Q: The target is the flagellar basal-body rod protein FlgC from Planctomycetota: MDPIEISAAGLRAQRARMDLIAANLANGDTTSARTEVRDGEVRHVPFRRKLAVLLEGAGGLPVVTVVEDRSEFRAESRPGHPHASAAGTVLFPNVDPMVEMVDMMAASRAYEANLTAVEVAKSMHQSALRILG

The starting antibody Fv, with chains H: and L: each numbered sequentially (unprefixed residues are the target's), is: VH: DVQLQESGPSLVKPSQTLSLTCSVTGDSINSNFWSWIRKFPGNRLEYMGFVFGDIFEKYNPSLKSRISITRDTSKNQYYLDLNSVTTEDTATYYCANFVFDYWGQGTLVTVSA VL: DIVLTQSPATLSVTPGNSVSLSCRASQSVRKKLHWYQQKSHESPRLLIKYASERLSGIPSRFSGSGSGTDFTLSINSVETEDFGMYFCQQWTSSLLTFGGGTKLEIK

Modelled complex:
Amino acid sequence: MDPIEISAAGLRAQRARMDLIAANLANGDTTSARTEVRDGEVRHVPFRRKLAVLLEGAGGLPVVTVVEDRSEFRAESRPGHPHASAAGTVLFPNVDPMVEMVDMMAASRAYEANLTAVEVAKSMHQSALRILG
Amino acid sequence: DVQLQESGPSLVKPSQTLSLTCSVTGDSINSNFWSWIRKFPGNRLEYMGFVFGDIFEKYNPSLKSRISITRDTSKNQYYLDLNSVTTEDTATYYCANFVFDYWGQGTLVTVSA
Amino acid sequence: DIVLTQSPATLSVTPGNSVSLSCRASQSVRKKLHWYQQKSHESPRLLIKYASERLSGIPSRFSGSGSGTDFTLSINSVETEDFGMYFCQQWTSSLLTFGGGTKLEIK
Repeated sequence: MDPIEISAAGLRAQRARMDLIAANLANGDTTSARTEVRDGEVRHVPFRRKLAVLLEGAGGLPVVTVVEDRSEFRAESRPGHPHASAAGTVLFPNVDPMVEMVDMMAASRAYEANLTAVEVAKSMHQSALRILG
Repeated sequence: DVQLQESGPSLVKPSQTLSLTCSVTGDSINSNFWSWIRKFPGNRLEYMGFVFGDIFEKYNPSLKSRISITRDTSKNQYYLDLNSVTTEDTATYYCANFVFDYWGQGTLVTVSA
Repeated sequence: DIVLTQSPATLSVTPGNSVSLSCRASQSVRKKLHWYQQKSHESPRLLIKYASERLSGIPSRFSGSGSGTDFTLSINSVETEDFGMYFCQQWTSSLLTFGGGTKLEIK
């Protein structure tokens, strides 16, 4: 396994994670990401929080898979809201901005760690070439 | 410890752009969320927006496209630009990290002809 | 917009007595209501998150309660270091708003 390839895959994984977190933050008020028709009623389904899951792929390289957070949406009574149900209930995304912020800072730290690891791997590669030369 | 310091003009004419600088010491500007908040006469606080690196920015909808928050990593500074100001933009402007653990001292900006 | 109304605007208290500060939201914010303290010449500081969760390092005399639209910050046996401004703040959606504040001052 090439150490530079492993660390570069880690950089891409953490950037993808940060992009998903940014999307969650941007969509914290998206009360209609899609619609459903049920029993003759149009129902609005809000944005659902996304998670990046890192899985080990072929050769041990990390692969990012996007999954949805299955926690409950937040239901609120807002009669007259354009996305309200017949009962006057609006569903809001299951996104908590403060949780997303903590996750973003953690992802940024992991990104910086992978960047440092790439620099170290490059230095080790250059030293190995000199020894073999 | 983290310290923030606002700087910029104290008087801006209507229709001009209000431009402020926040200088950060004790932390890298790329490692946190950074925001601007303003306090109007009468003590009303208004969140203006925040940024995280080159990845995320979010602005208060009431400011629409008048606002931008930018950064200069080499100077460890971030900036507020508020376009087309009116007298209703007169306020004390604060820079802060987003969880509001650290704030600048505030700078009063008056918008008047 | 979610408006947060804090009362009273000013609260005078003798140290050692207990007080309660009120924050009322114009719409339900469920438990996503946070309390900040700003002492004179100091930066604001987060005391209570999610209505009732006291942060590490915050004295146990501070407590928060409430859900939906009515929230209370209680200070049991006020100490001289507690005087200053107290703000509630909500962030249930993309728009973050603050209450108008309560000034806690010595009687």

A: All structures and binding outcomes here are computed predictions, not measurements.

Q: What does H:F33L/L:T92D do?

A: It is predicted to bind worse. In CDR-H1, leucine keeps the ring's contacts with helical M101, M104 and M105 but no longer reaches L25. In CDR-L3, L:D92 trades a backbone hydrogen bond to R74 for a salt bridge, but sits near the like-charged E76. Either change could be responsible.

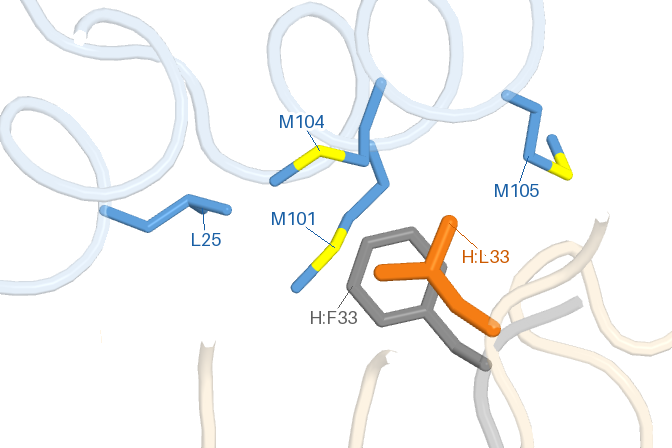
H:F33L beside L25, M101, M104 and M105, with the old side chain gray, the new one orange and target residues blue. These views use one predicted model apiece and draw its polar contacts as dashes; a bond that most other predictions lack is treated as absent in the text.

Q: And H:S31L/L:Q27Y?

A: The modelled interaction gets stronger, making this the current lead. H:S31 only grazes M105, whereas leucine packs against helical S108. In CDR-L1, tyrosine gives up glutamine's hydrogen bond to R78 but still lies against it. Added packing surface may explain the gain.

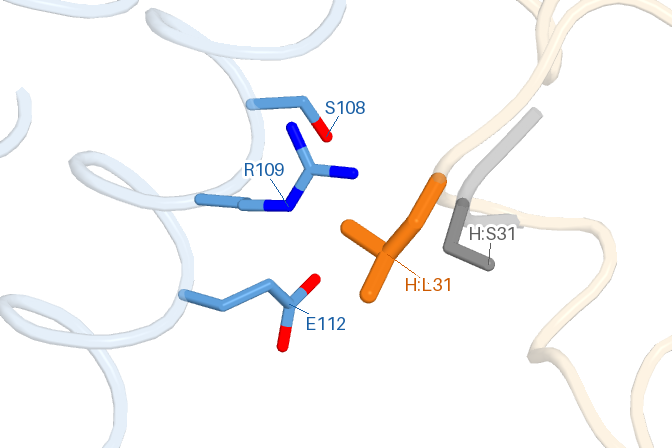
H:S31L with S108, R109 and E112.

Q: What about H:V99T/H:F100I/L:S93E/L:S94D?

A: It is predicted to be tolerated, without displacing the lead. In CDR-L3, L:E93 gains a salt bridge to R78, but both new acids lie near D29, perhaps cancelling the benefit. In CDR-H3, H:99 shifts from M98 to M101 and M105, while H:100 makes no lasting contact.

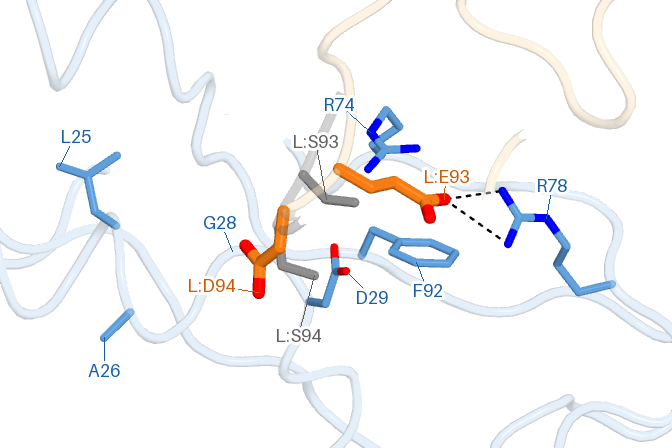
L:S93E/L:S94D near G28, D29, R74 and R78.

Q: How does L:K32N/L:T92E fare?

A: The predicted effect is neutral, so the lead stays. Asparagine removes a positive charge near R74, and L:E92 forms a salt bridge with that arginine. Possibly offsetting this, L:32 loses its packing on D96, and L:S93 its hydrogen bond to D29.

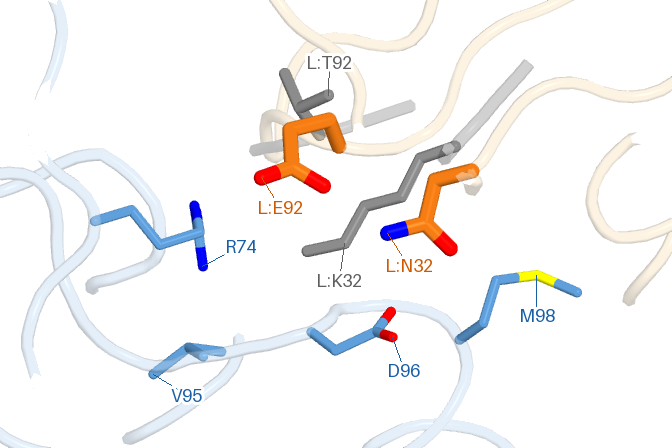
L:K32N/L:T92E near R74, D96 and M98.

Q: What happens with H:F56I/H:F98N?

A: This variant is expected to be a stronger binder and becomes the lead. In CDR-H2, isoleucine covers A22, L25 and A26 just as phenylalanine does. H:N98 largely withdraws from M101, while H:L31 gains Y111. These contacts do not clearly explain the improvement.

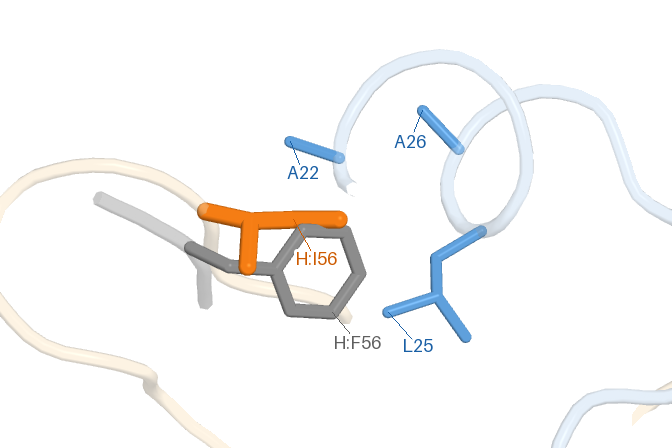
H:F56I against A22, L25 and A26.

Q: And L:S93T/L:S94V?

A: The pair is predicted to be advantageous and is carried forward. L:93 exchanges a hydrogen bond to R74 for packing on D29. L:V94 keeps the backbone hydrogen bond to D29 and adds packing on L25, G28 and D29, suggesting that this helix-to-loop surface suits a nonpolar side chain.

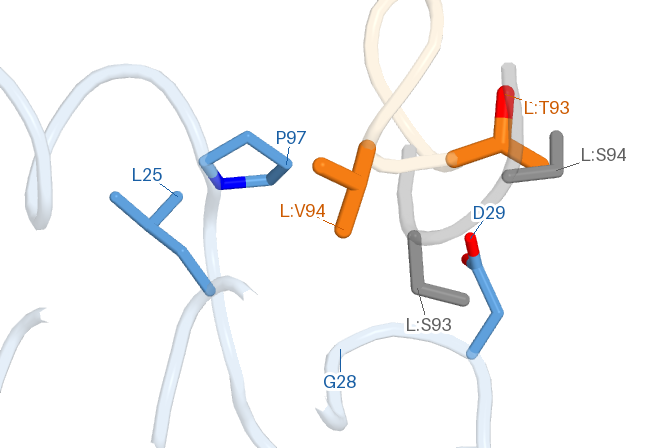
L:S93T/L:S94V near L25, G28, D29 and P97, with the old binder laid onto the new pose.

Q: What does H:N98H/L:V94S do?

A: The modelled interaction gets weaker. Histidine reaches M101, where asparagine has no stable contact. Serine hydrogen-bonds to D29 but gives up valine's packing, and L:Y50 loses D96 and M98. Those losses plausibly outweigh the gain.

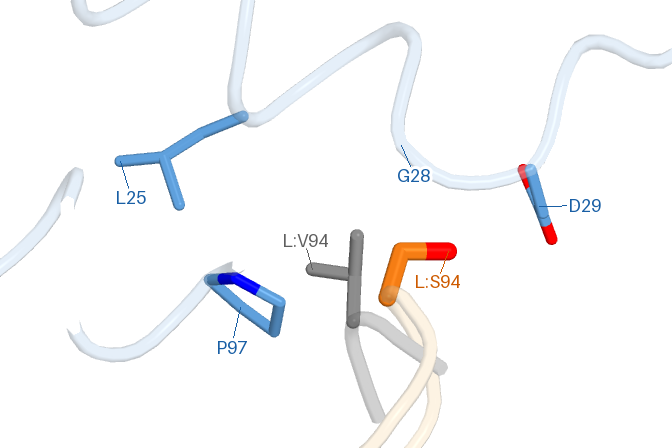
L:V94S with L25, G28, D29 and P97.

Q: What about H:F52L/L:V94I?

A: It is predicted to bind much worse. In CDR-H2, leucine retains M104 but loses the ring's contact with M18, and H:I56 slips off A26. L:I94 keeps valine's contacts and adds P97, so suspicion falls on H:F52L, though crowding by isoleucine remains possible.

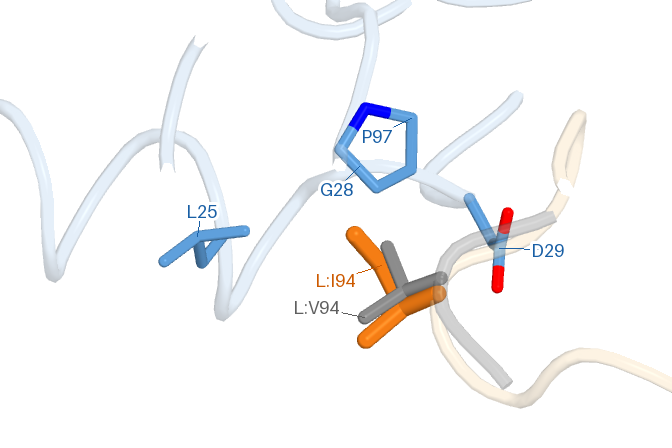
L:V94I with L25, G28, D29 and P97.

Q: How does H:F50A/L:S28T/L:Y50R/L:V94A fare?

A: The predicted effect is strongly negative. H:A50 loses M101, L:R50 loses tyrosine's hydrogen bond to D96 and most contact with M98, and L:A94 keeps only its backbone bond to D29. L:28 remains peripheral. Packing thins at three places, so no single mutation can be blamed.

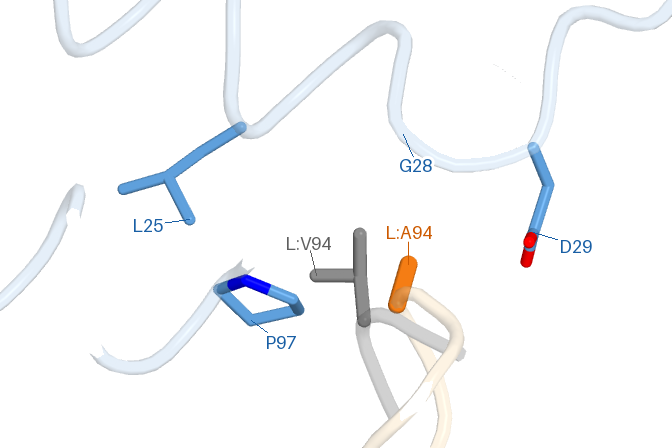
L:V94A with L25, G28, D29 and P97.

Q: And L:Y27Q/L:V94S?

A: It is expected to be a weaker binder. Both reversions replace packing with hydrogen bonds, L:Q27 to R78 and L:S94 to D29. Such bonds compete with water and may repay less than the buried surface they replace.

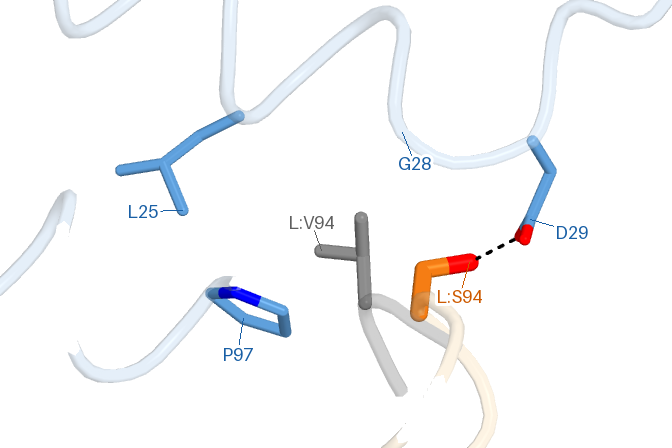
L:V94S beside L25, G28, D29 and P97.

Q: What happens with H:D27W/H:I29V/H:V99F/L:L96T?

A: It is predicted to bind better, and all four mutations join the lead. H:V99 touches only M101, whereas phenylalanine spans M98, M101 and M105, flexible methionines that can mould around a ring. The other three positions make no lasting target contact before or after, so H:V99F is the likeliest contributor, though indirect effects are possible.

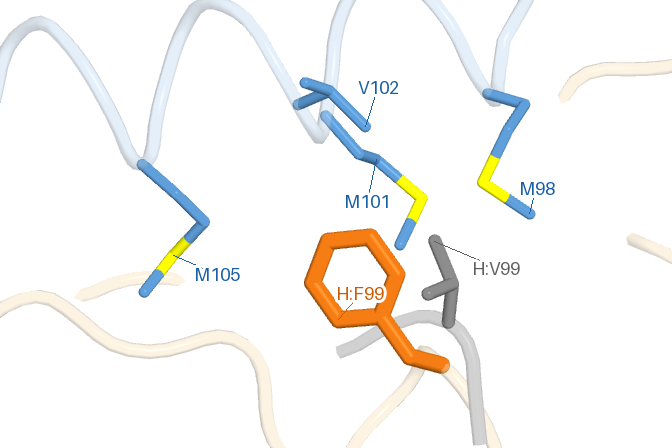
H:V99F with M98, M101, V102 and M105.

Q: What does H:L31Y/H:F99S do?

A: The variant is predicted to be damaging. H:Y31 keeps S108, trades E112 for Y111 and gains a backbone hydrogen bond to R109. H:S99 loses all three methionines, which seems the more probable cost.

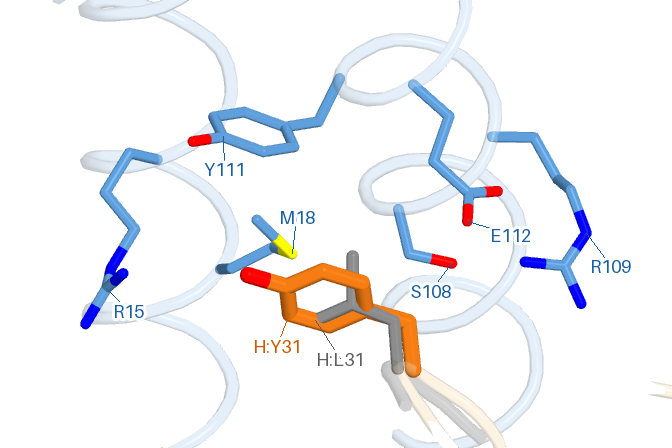
H:L31Y near S108, R109, Y111 and E112.

Q: What about H:L31I/H:N98L?

A: The modelled interaction gets weaker. Isoleucine keeps E112 but loses S108. H:L98 adds M105 to asparagine's contact with M101, while H:F99 loses M101, so the two neighbours may compete for that surface.

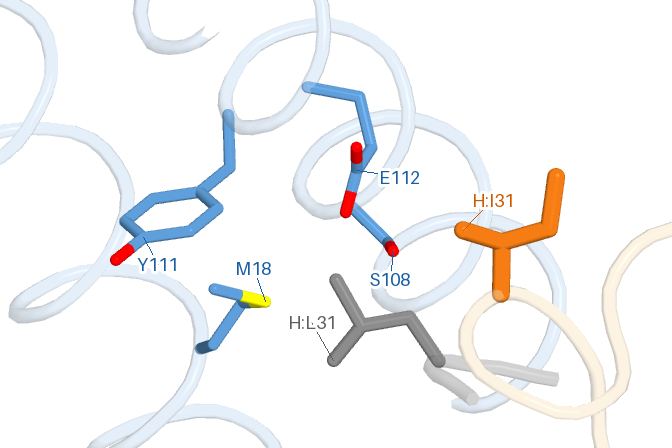
H:L31I near M18, S108, Y111 and E112.

Q: And H:I56F/L:V94S?

A: The predicted effect is negative. H:F56 touches the same A22, L25 and A26 as isoleucine, while L:S94 again exchanges packing for a hydrogen bond to D29. Every return to serine here accompanies a predicted loss, although always alongside another mutation.

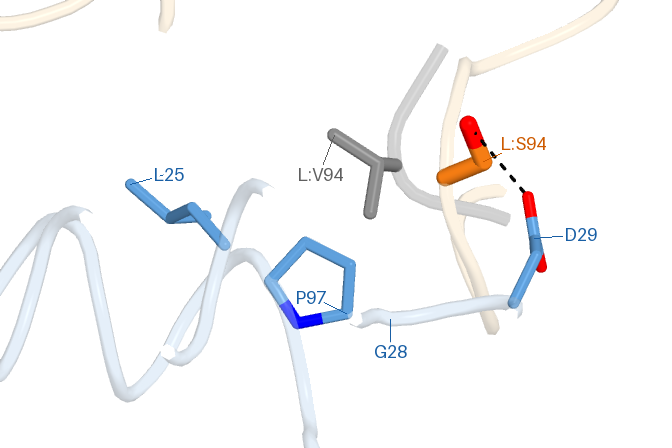
L:V94S next to L25, G28, D29 and P97.

Q: How does H:N98Y/L:S28Y/L:T92F/L:T93L fare?

A: It is expected to be a much weaker binder. H:Y98 stays on M101, L:Y28 and L:F92 turn glancing contacts into packing on E76 and R74, and L:L93 adds the target's F92 to D29. However, L:R30 loses its salt bridge to E76. Bulky groups may disturb this charged strand's pairings.

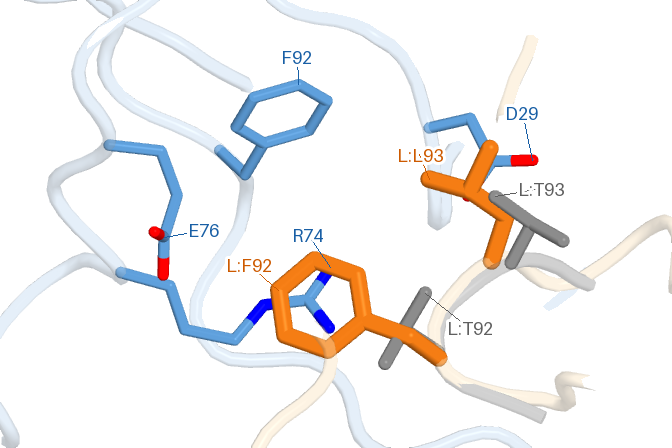
L:T92F/L:T93L with the target's D29, R74, E76 and F92.

Q: What happens with H:N32Q/H:F52L?

A: The modelled interaction gets far weaker. Glutamine packs on M105 but loses asparagine's hydrogen bond to R109. H:L52 still touches M104, yet H:I55 loses M18 and H:L31 loses E112. Both variants containing H:F52L show large predicted losses, suggesting that the ring helps seat these loops.

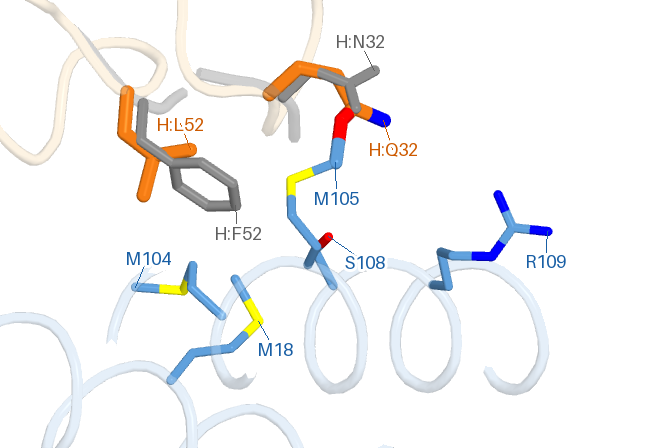
H:N32Q/H:F52L near M18, M104, M105, S108 and R109.

Q: And H:F33V/L:T92H?

A: It is predicted to be severely damaging. Valine keeps only M101, losing L25, M104 and M105. L:H92 hydrogen-bonds to R74 and E76, which threonine does not, but that apparently cannot compensate. As with H:F33L, shrinking the ring seems to leave hydrophobic surface uncovered.

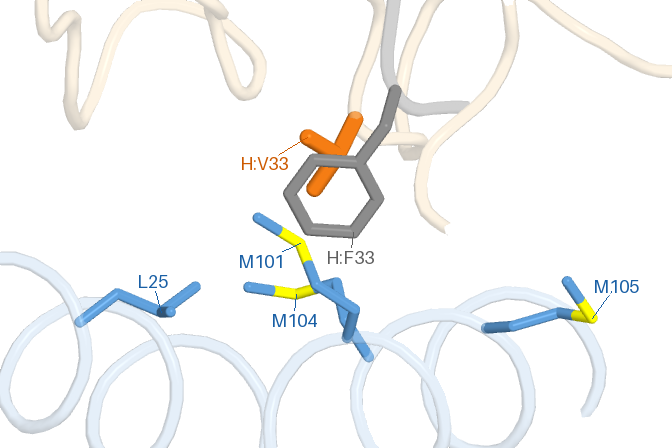
H:F33V with L25, M101, M104 and M105.

Q: Which design comes out best?

A: The current lead, carrying H:D27W/H:I29V/H:S31L/H:F56I/H:F98N/H:V99F and L:Q27Y/L:S93T/L:S94V/L:L96T. It has a confidently modelled interface and is predicted to bind far better than the start: VH: DVQLQESGPSLVKPSQTLSLTCSVTGWSVNLNFWSWIRKFPGNRLEYMGFVFGDIIEKYNPSLKSRISITRDTSKNQYYLDLNSVTTEDTATYYCANNFFDYWGQGTLVTVSA VL: DIVLTQSPATLSVTPGNSVSLSCRASYSVRKKLHWYQQKSHESPRLLIKYASERLSGIPSRFSGSGSGTDFTLSINSVETEDFGMYFCQQWTTVLTTFGGGTKLEIK

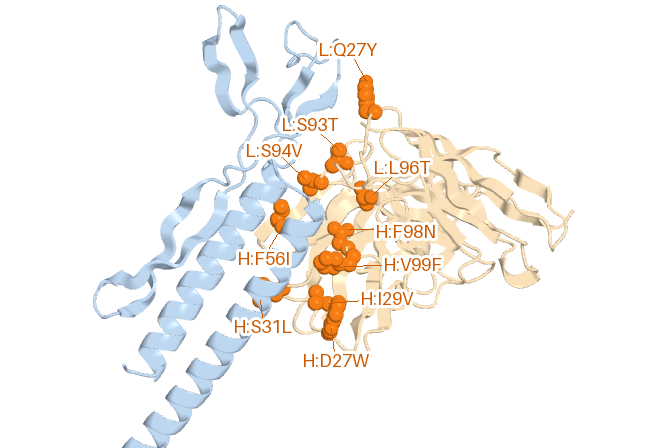
The final complex, with the target pale blue, the binder pale orange and side chains that differ from the start as orange spheres.

Q: What does this target want from a binder?

A: The predictions favor hydrophobic cover over its helices. Aromatic H:F33, H:F52, H:F99 and L:W91 share the surface formed by M98, M101, M104 and M105. Aliphatic H:L31 meets S108 and E112, H:I55 meets M18, H:I56 covers A22, L25 and A26, and L:V94 fits against L25, G28 and D29.

Around that core, the favored design pairs H:N32 with R109, L:R30 with E76 and L:K32 with D96, and rests L:Y27 on R78.

The predictions discourage shrinking the rings at H:33, H:52 or H:99, replacing L:V94, enlarging H:N98, or placing bulky residues at L:92. Variants adding acids to CDR-L3 bring no predicted gain despite new salt bridges. Because every variant combines mutations, these preferences for individual positions remain inferences.